The target is a bacterial hydrogenase formation chaperone of the HypC/HybG/HupF family.

Target sequence: MCLALPLKVTSLSKNQAVMEDGRMVNCSLVKKVKMGDWLMVKSNLAVAKLTPSEAKSMCSALREISNGIKA

Starting minibinder: DREFRRFLRQFRRFFRRARREMRRSRGGRRRRKIRILERIFQLGSLQLRILIRRVRRNKRSDEATRKILKILFEIMKDFAEKLASIFKN

Folding the sequences together gives this model.
Amino acid sequence: MCLALPLKVTSLSKNQAVMEDGRMVNCSLVKKVKMGDWLMVKSNLAVAKLTPSEAKSMCSALREISNGIKA
Amino acid sequence: DREFRRFLRQFRRFFRRARREMRRSRGGRRRRKIRILERIFQLGSLQLRILIRRVRRNKRSDEATRKILKILFEIMKDFAEKLASIFKN
């Protein structure tokens, strides 16, 4: 995926988080990451913590783009 | 900050131009392409707004700001590539 992704944290280890899809994500740019938080991820780097509302909006847009690409 | 506003302005300009060109070009697949373009713009606008807000709130760290700016550039490049792909299809 070329764009940043909204992913949910499933486990934590120091400066890294395991996301719901199983990838390891560097969290050094984001403070106070907790289990269940939504992170905006680009290239396995968390660039922002998302509110639940922002995460929902981003997931919805991604779903619509994915559906629209299918021809 | 100033550079971010410039990026947003250019991104919006690219979107409007691409939308105009798609409306004026080919017929049959135009509706699907316009819908995808609108969703990509919606997603890109949201991601850019979140990152710009982060940069503004990060009032000190030049290193963290530089990393965030680099990612902002990469996201803009990804959107440009997506837009170009839509025009080719």

All structures and changes in binding described here come from computer prediction, with nothing measured in the lab.

## Round 1: R39A/Q47N

The starting design is the first template, the running best against which mutations are judged. In its second helix, R39 forms a salt bridge with target E64 and lies against I65, while Q47 hydrogen-bonds to the target's A4 backbone and touches M40 and M58. What does R39A/Q47N do?

Prediction: The design ranks about the same, and the template stays. Binder A39 gives up the salt bridge but touches target A61 and I65, and N47 keeps the backbone hydrogen bond. The salt bridge seems dispensable, though the two mutations could offset each other.

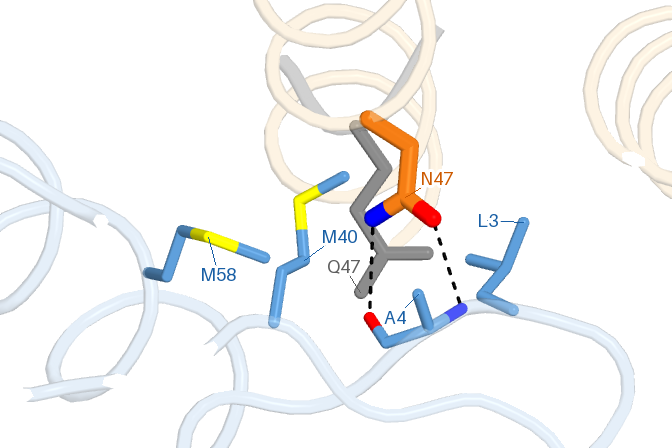
Q47N near target L3, A4, M40 and M58, with the old side chain gray, the new one orange and target residues blue. Throughout, dashed lines are the polar contacts of just the one model drawn; the text counts only contacts that most of the models share.

## Round 2: L43N/L46Y

Binder L43 nestles among target L3, M58, A61, L62 and I65, and L46, a helical turn away, rests on target M58. How does L43N/L46Y fare?

Prediction: Predicted binding is far weaker, and no reliable complex emerges. Polar asparagine is probably a poor fit for so nonpolar a patch, but the larger tyrosine may contribute too.

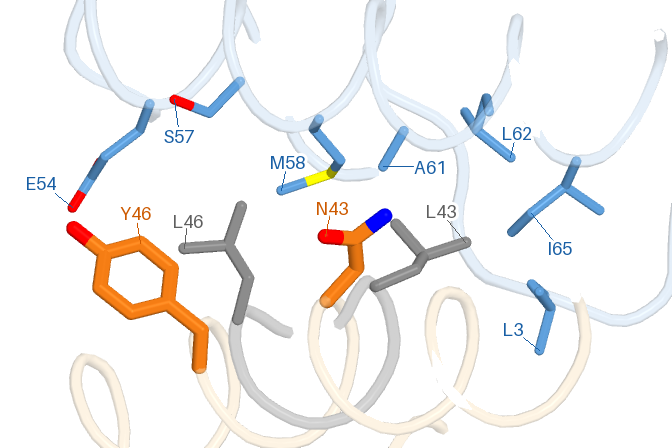
L43N/L46Y laid onto the template's pose, near target L3, E54, S57, M58, A61, L62 and I65.

## Round 3: I50F/R54F

Binder I50 touches the target's M40, L50 and E54. Binder R54 hydrogen-bonds to the backbone of target L29 and V47 and lies against A48. What follows from I50F/R54F?

Prediction: The pair is expected to hurt badly, leaving the binder's placement uncertain. Phenylalanine cannot make arginine's side-chain hydrogen bonds, and either ring may be too bulky.

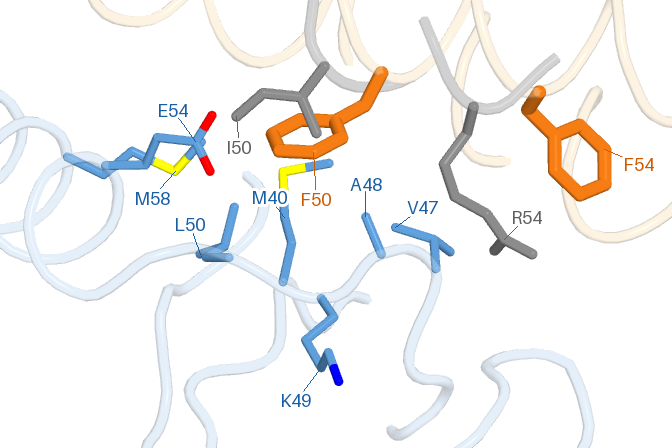
I50F/R54F near target M40, V47, A48, K49, L50, E54 and M58.

## Round 4: I36T/K82L

Binder I36 sits against target G68, while K82, in the third helix, has no lasting contact with the target. What is the effect of I36T/K82L?

Prediction: The predicted effect is positive, and this becomes the template. Binder T36 only grazes target I65 and G68, but L82 now meets target M1. Leucine against methionine is a plausible source of the gain, although neither mutation is tried alone.

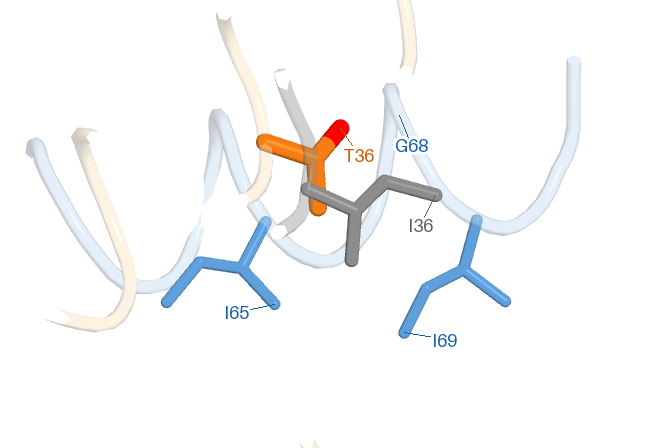
I36T near target I65, G68 and I69.

## Round 5: L8A/K88N

Binder L8 in the first helix and K88 at the end of the third both lack steady target contacts. Does L8A/K88N matter?

Prediction: Predicted binding is essentially unchanged, so the template stays. Neither new residue engages the target, which suggests these positions have little bearing on the interface.

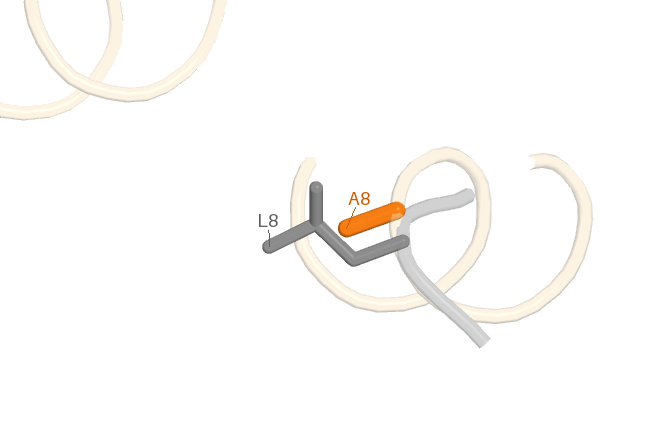
L8A, with no target residue close enough to be drawn.

## Round 6: L46F/Q47M

Binder L46 leans on target M58. Its neighbor Q47 touches target M40 and M58 and hydrogen-bonds to the A4 backbone. How does L46F/Q47M compare?

Prediction: It ranks worse and is set aside. Binder F46 reaches target E54 as well as M58, and M47 lies against A4, M40 and M58 without the hydrogen bond. Losing that bond, which asparagine preserves in round 1, may be the cost, or the ring may fit poorly.

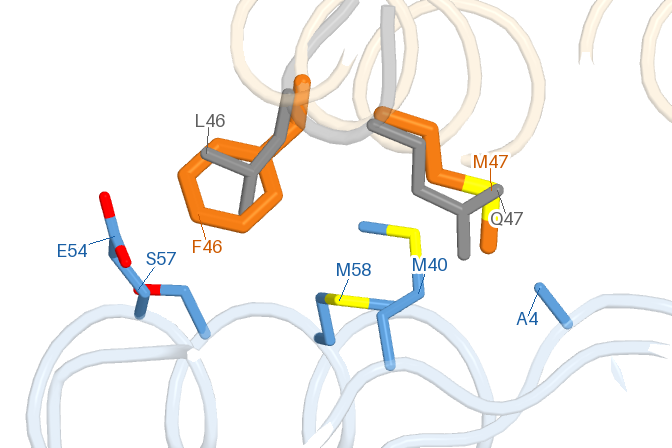
L46F/Q47M near target A4, M40, E54, S57 and M58.

## Round 7: L43F/I50H

In the template, binder L43 contacts target M58, A61, L62 and I65, and binder I50 touches target E54. What happens with L43F/I50H?

Prediction: This is predicted to weaken binding sharply, with no dependable binding arrangement. Together with rounds 2 and 3, it suggests that these sites favor aliphatic side chains of the original size, though each substitution comes with a second change.

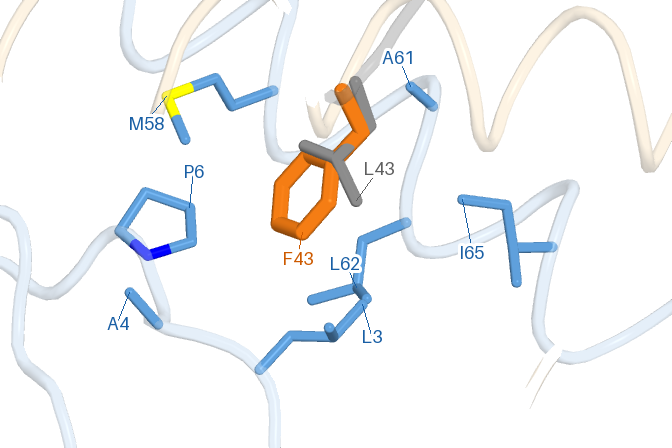
L43F near target L3, A4, P6, M58, A61, L62 and I65.

## Round 8: E74N/I75V

In the binder's third helix, E74 only brushes target K42, and I75 rests on target A4. Where does E74N/I75V land?

Prediction: It ranks about level with the template, which is retained. Binder N74 remains marginal, while V75 touches target K42 and binder I71 loses its contact with that lysine. These small exchanges appear to balance out.

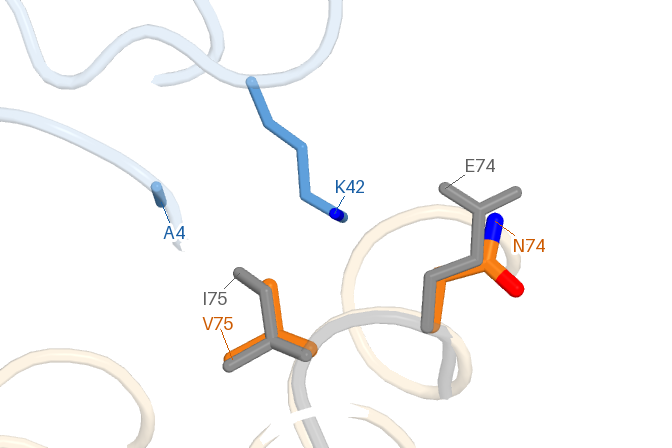
E74N/I75V near target A4 and K42.

## Round 9: R39F/F41Q

Binder R39 lies along target E64 and I65, pairing its charge with E64, whereas binder F41 makes no steady target contact. What comes of R39F/F41Q?

Prediction: Predicted binding is stronger, and both mutations enter the template. Binder F39 covers the same two target residues without a salt bridge, and Q41 stays out of contact. The ring may suit target I65 and the nonpolar stem of E64, but making position 41 polar could also help indirectly.

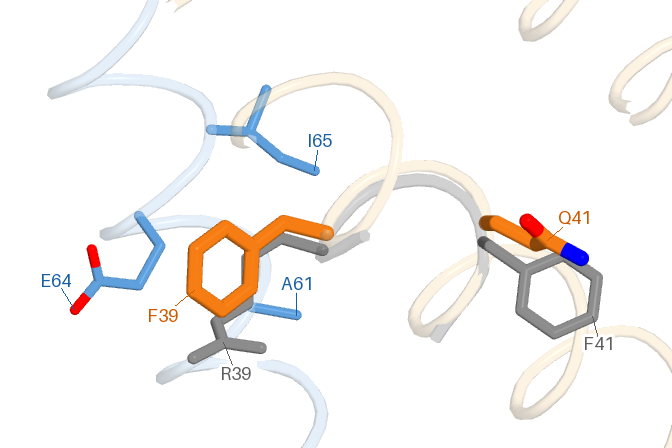
R39F/F41Q near target A61, E64 and I65.

## Round 10: L46Y/L82T

Binder L46 now touches target S57 and M58, and binder L82 touches target M1. Which way does L46Y/L82T go?

Prediction: The predicted effect is negative, so both leucines stay. Binder Y46 and T82 keep the same partners, so the contacts alone do not explain the drop. Threonine offers less nonpolar surface, and an aromatic residue at 46 also accompanies the losses in rounds 2 and 6.

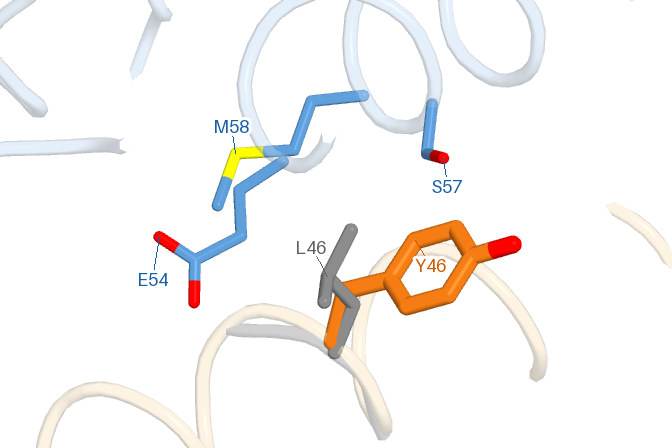
L46Y near target E54, S57 and M58.

## Round 11: R32N/R54Q

Binder R32 touches target G68 and A71, hydrogen-bonding to the A71 backbone. Binder R54 bonds to the backbone of target L29 and V47 and touches A48. What does R32N/R54Q bring?

Prediction: The pair is expected to help and is carried forward. Binder N32 hydrogen-bonds to the target's G68 backbone, and binder R29 picks up the bond to A71. Binder Q54 keeps the bond to target L29 and lies against V47 and A48. Neutral amides seem sufficient for these backbone contacts, and they may ease charge crowding in an arginine-rich binder.

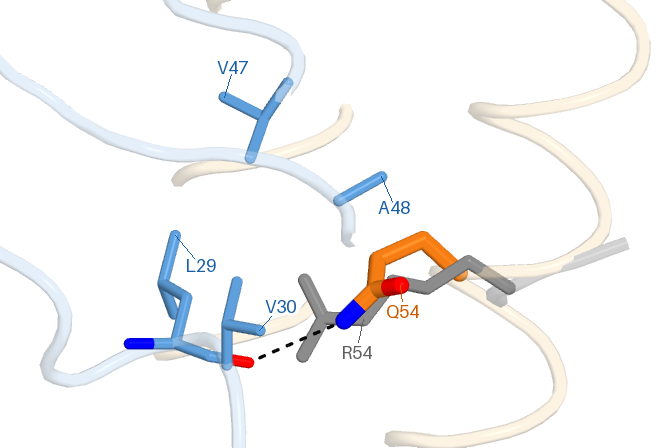
R54Q near target L29, V30, V47 and A48.

## Round 12: D78I/L82Q

Binder D78 forms a salt bridge with target K42 and touches M1 and L3, while binder L82 also meets M1. How does D78I/L82Q perform?

Prediction: It is predicted to weaken binding, and the template stands. Binder I78 contacts target M1, C2 and L3 but cannot pair with K42, which turns to binder E74. Binder Q82 still touches target M1. Since a salt bridge remains and round 10 also loses ground with a polar residue at 82, removing the leucine is a reasonable suspect, though D78I may share the blame.

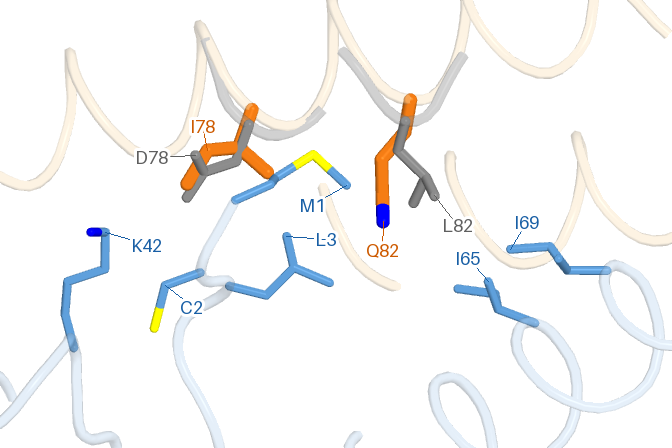
D78I/L82Q near target M1, C2, L3, K42, I65 and I69.

## Round 13: F39M/L51W

Binder F39 covers target E64 and I65, and binder L51 sits against target M40 and V47. What is the result of F39M/L51W?

Prediction: The design ranks far worse and is dropped. Binder M39 keeps both partners, but W51 loses target M40 and scarcely reaches V47. Tryptophan is probably too large for the site, although giving up the ring at 39 may add to the loss.

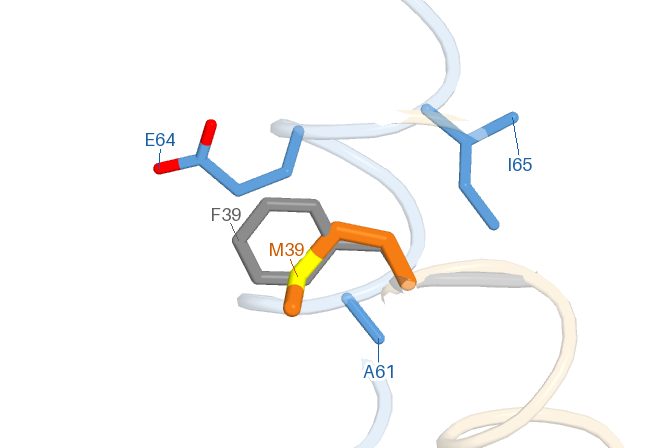
F39M near target A61, E64 and I65.

## Round 14: R29K/L51M

Binder R29 touches target A71 and hydrogen-bonds to its backbone, while binder L51 contacts target M40 and V47. What about R29K/L51M?

Prediction: Little change in binding is expected, and the template stays. Binder K29 loses the hydrogen bond, apparently at little cost, and M51 keeps both of leucine's partners. A flexible side chain near leucine's size seems to fit where tryptophan does not.

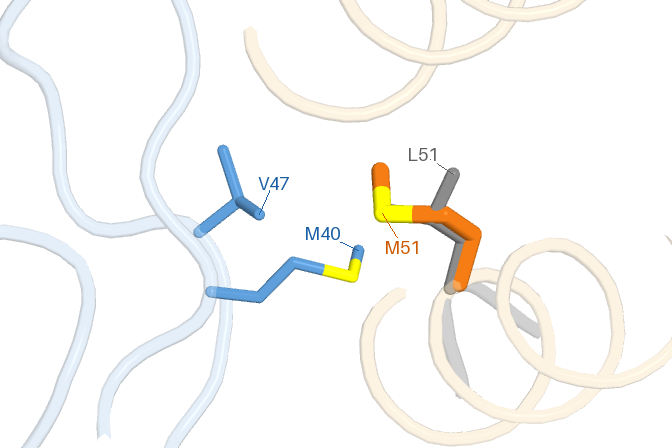
L51M near target M40 and V47.

## Round 15: N58W/E74Q

Binder N58 only skims target L29, and binder E74 is similarly marginal beside target K42. How does N58W/E74Q turn out?

Prediction: Predicted binding is weaker, so neither mutation is kept. Binder W58 hydrogen-bonds to the target's L29 backbone and lies against L29 and K31, while Q74 remains peripheral. The added contacts do not account for the decline. Round 8 tolerates an amide at 74, which points tentatively to the tryptophan.

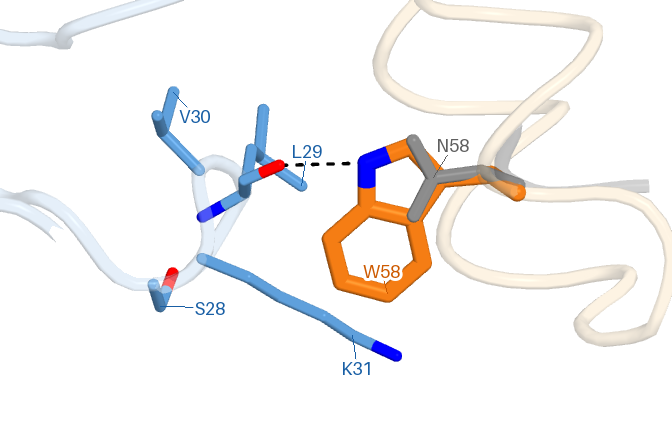
N58W near target S28, L29, V30 and K31.

## Round 16: I40V/R53Q

Binder I40 rests on target I65. Binder R53 forms a salt bridge with target E54 and hydrogen-bonds to the K49 backbone. What does I40V/R53Q do?

Prediction: The design ranks better and becomes the template. Binder V40 keeps its contact with target I65, while Q53 gives up both polar links and hardly touches target E54. The contacts offer no clear reason for the gain, though binder R49 pairs with target E54 in this design and may make R53 unnecessary.

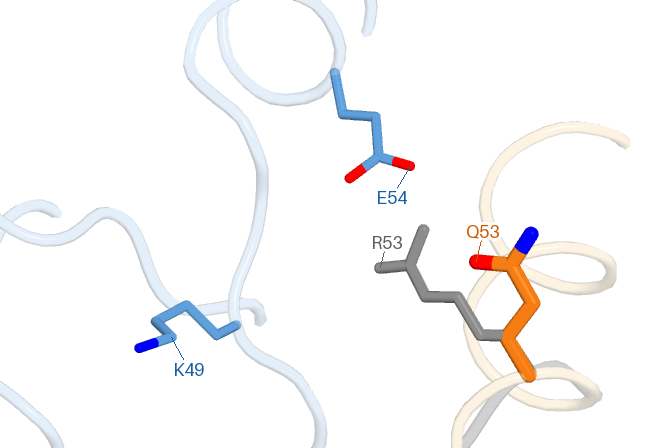
R53Q near target K49 and E54.

## What the target wants

The best design carries R32N/I36T/R39F/I40V/F41Q/R53Q/R54Q/K82L. It ranks far better than the start, and its interface is predicted with confidence.

Final minibinder: DREFRRFLRQFRRFFRRARREMRRSRGGRRRNKIRTLEFVQQLGSLQLRILIQQVRRNKRSDEATRKILKILFEIMKDFAELLASIFKN

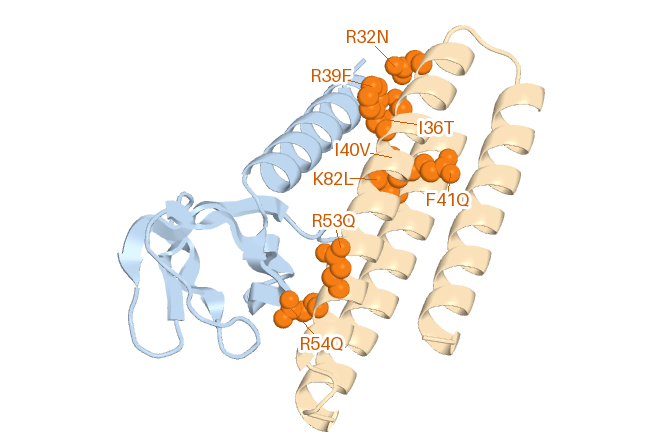
The whole final complex, with the target pale blue, the binder pale orange and side chains that differ from the start as orange spheres.

The predictions favor a nonpolar face on the binder's second helix: leucine at 43 against target M58, A61, L62 and I65, leucine at 46 against S57 and M58, and isoleucine at 50 against M40, L50 and E54. Binder position 51 takes leucine or methionine against target M40 and V47. Beside target I65, phenylalanine at binder 39 and the smaller threonine and valine at 36 and 40 all belong to improved designs.

Around this face, the predictions favor amides at binder positions 32, 47 and 54, which hydrogen-bond to the backbone of target G68, A4 and L29, respectively. On the binder's third helix, the best design keeps I71 against target K42, L45 and V47, pairs D78 with target K42, and places leucine at 82 against target M1.

Since mutations come in pairs, individual effects remain inferences. With that caution, the predictions argue against aromatic rings at binder 43, 46, 50, 51, 54 and 58, polar residues at 43 and 82, and losing the hydrogen bond at 47. Adding contacts or preserving every salt bridge does not by itself improve predicted binding.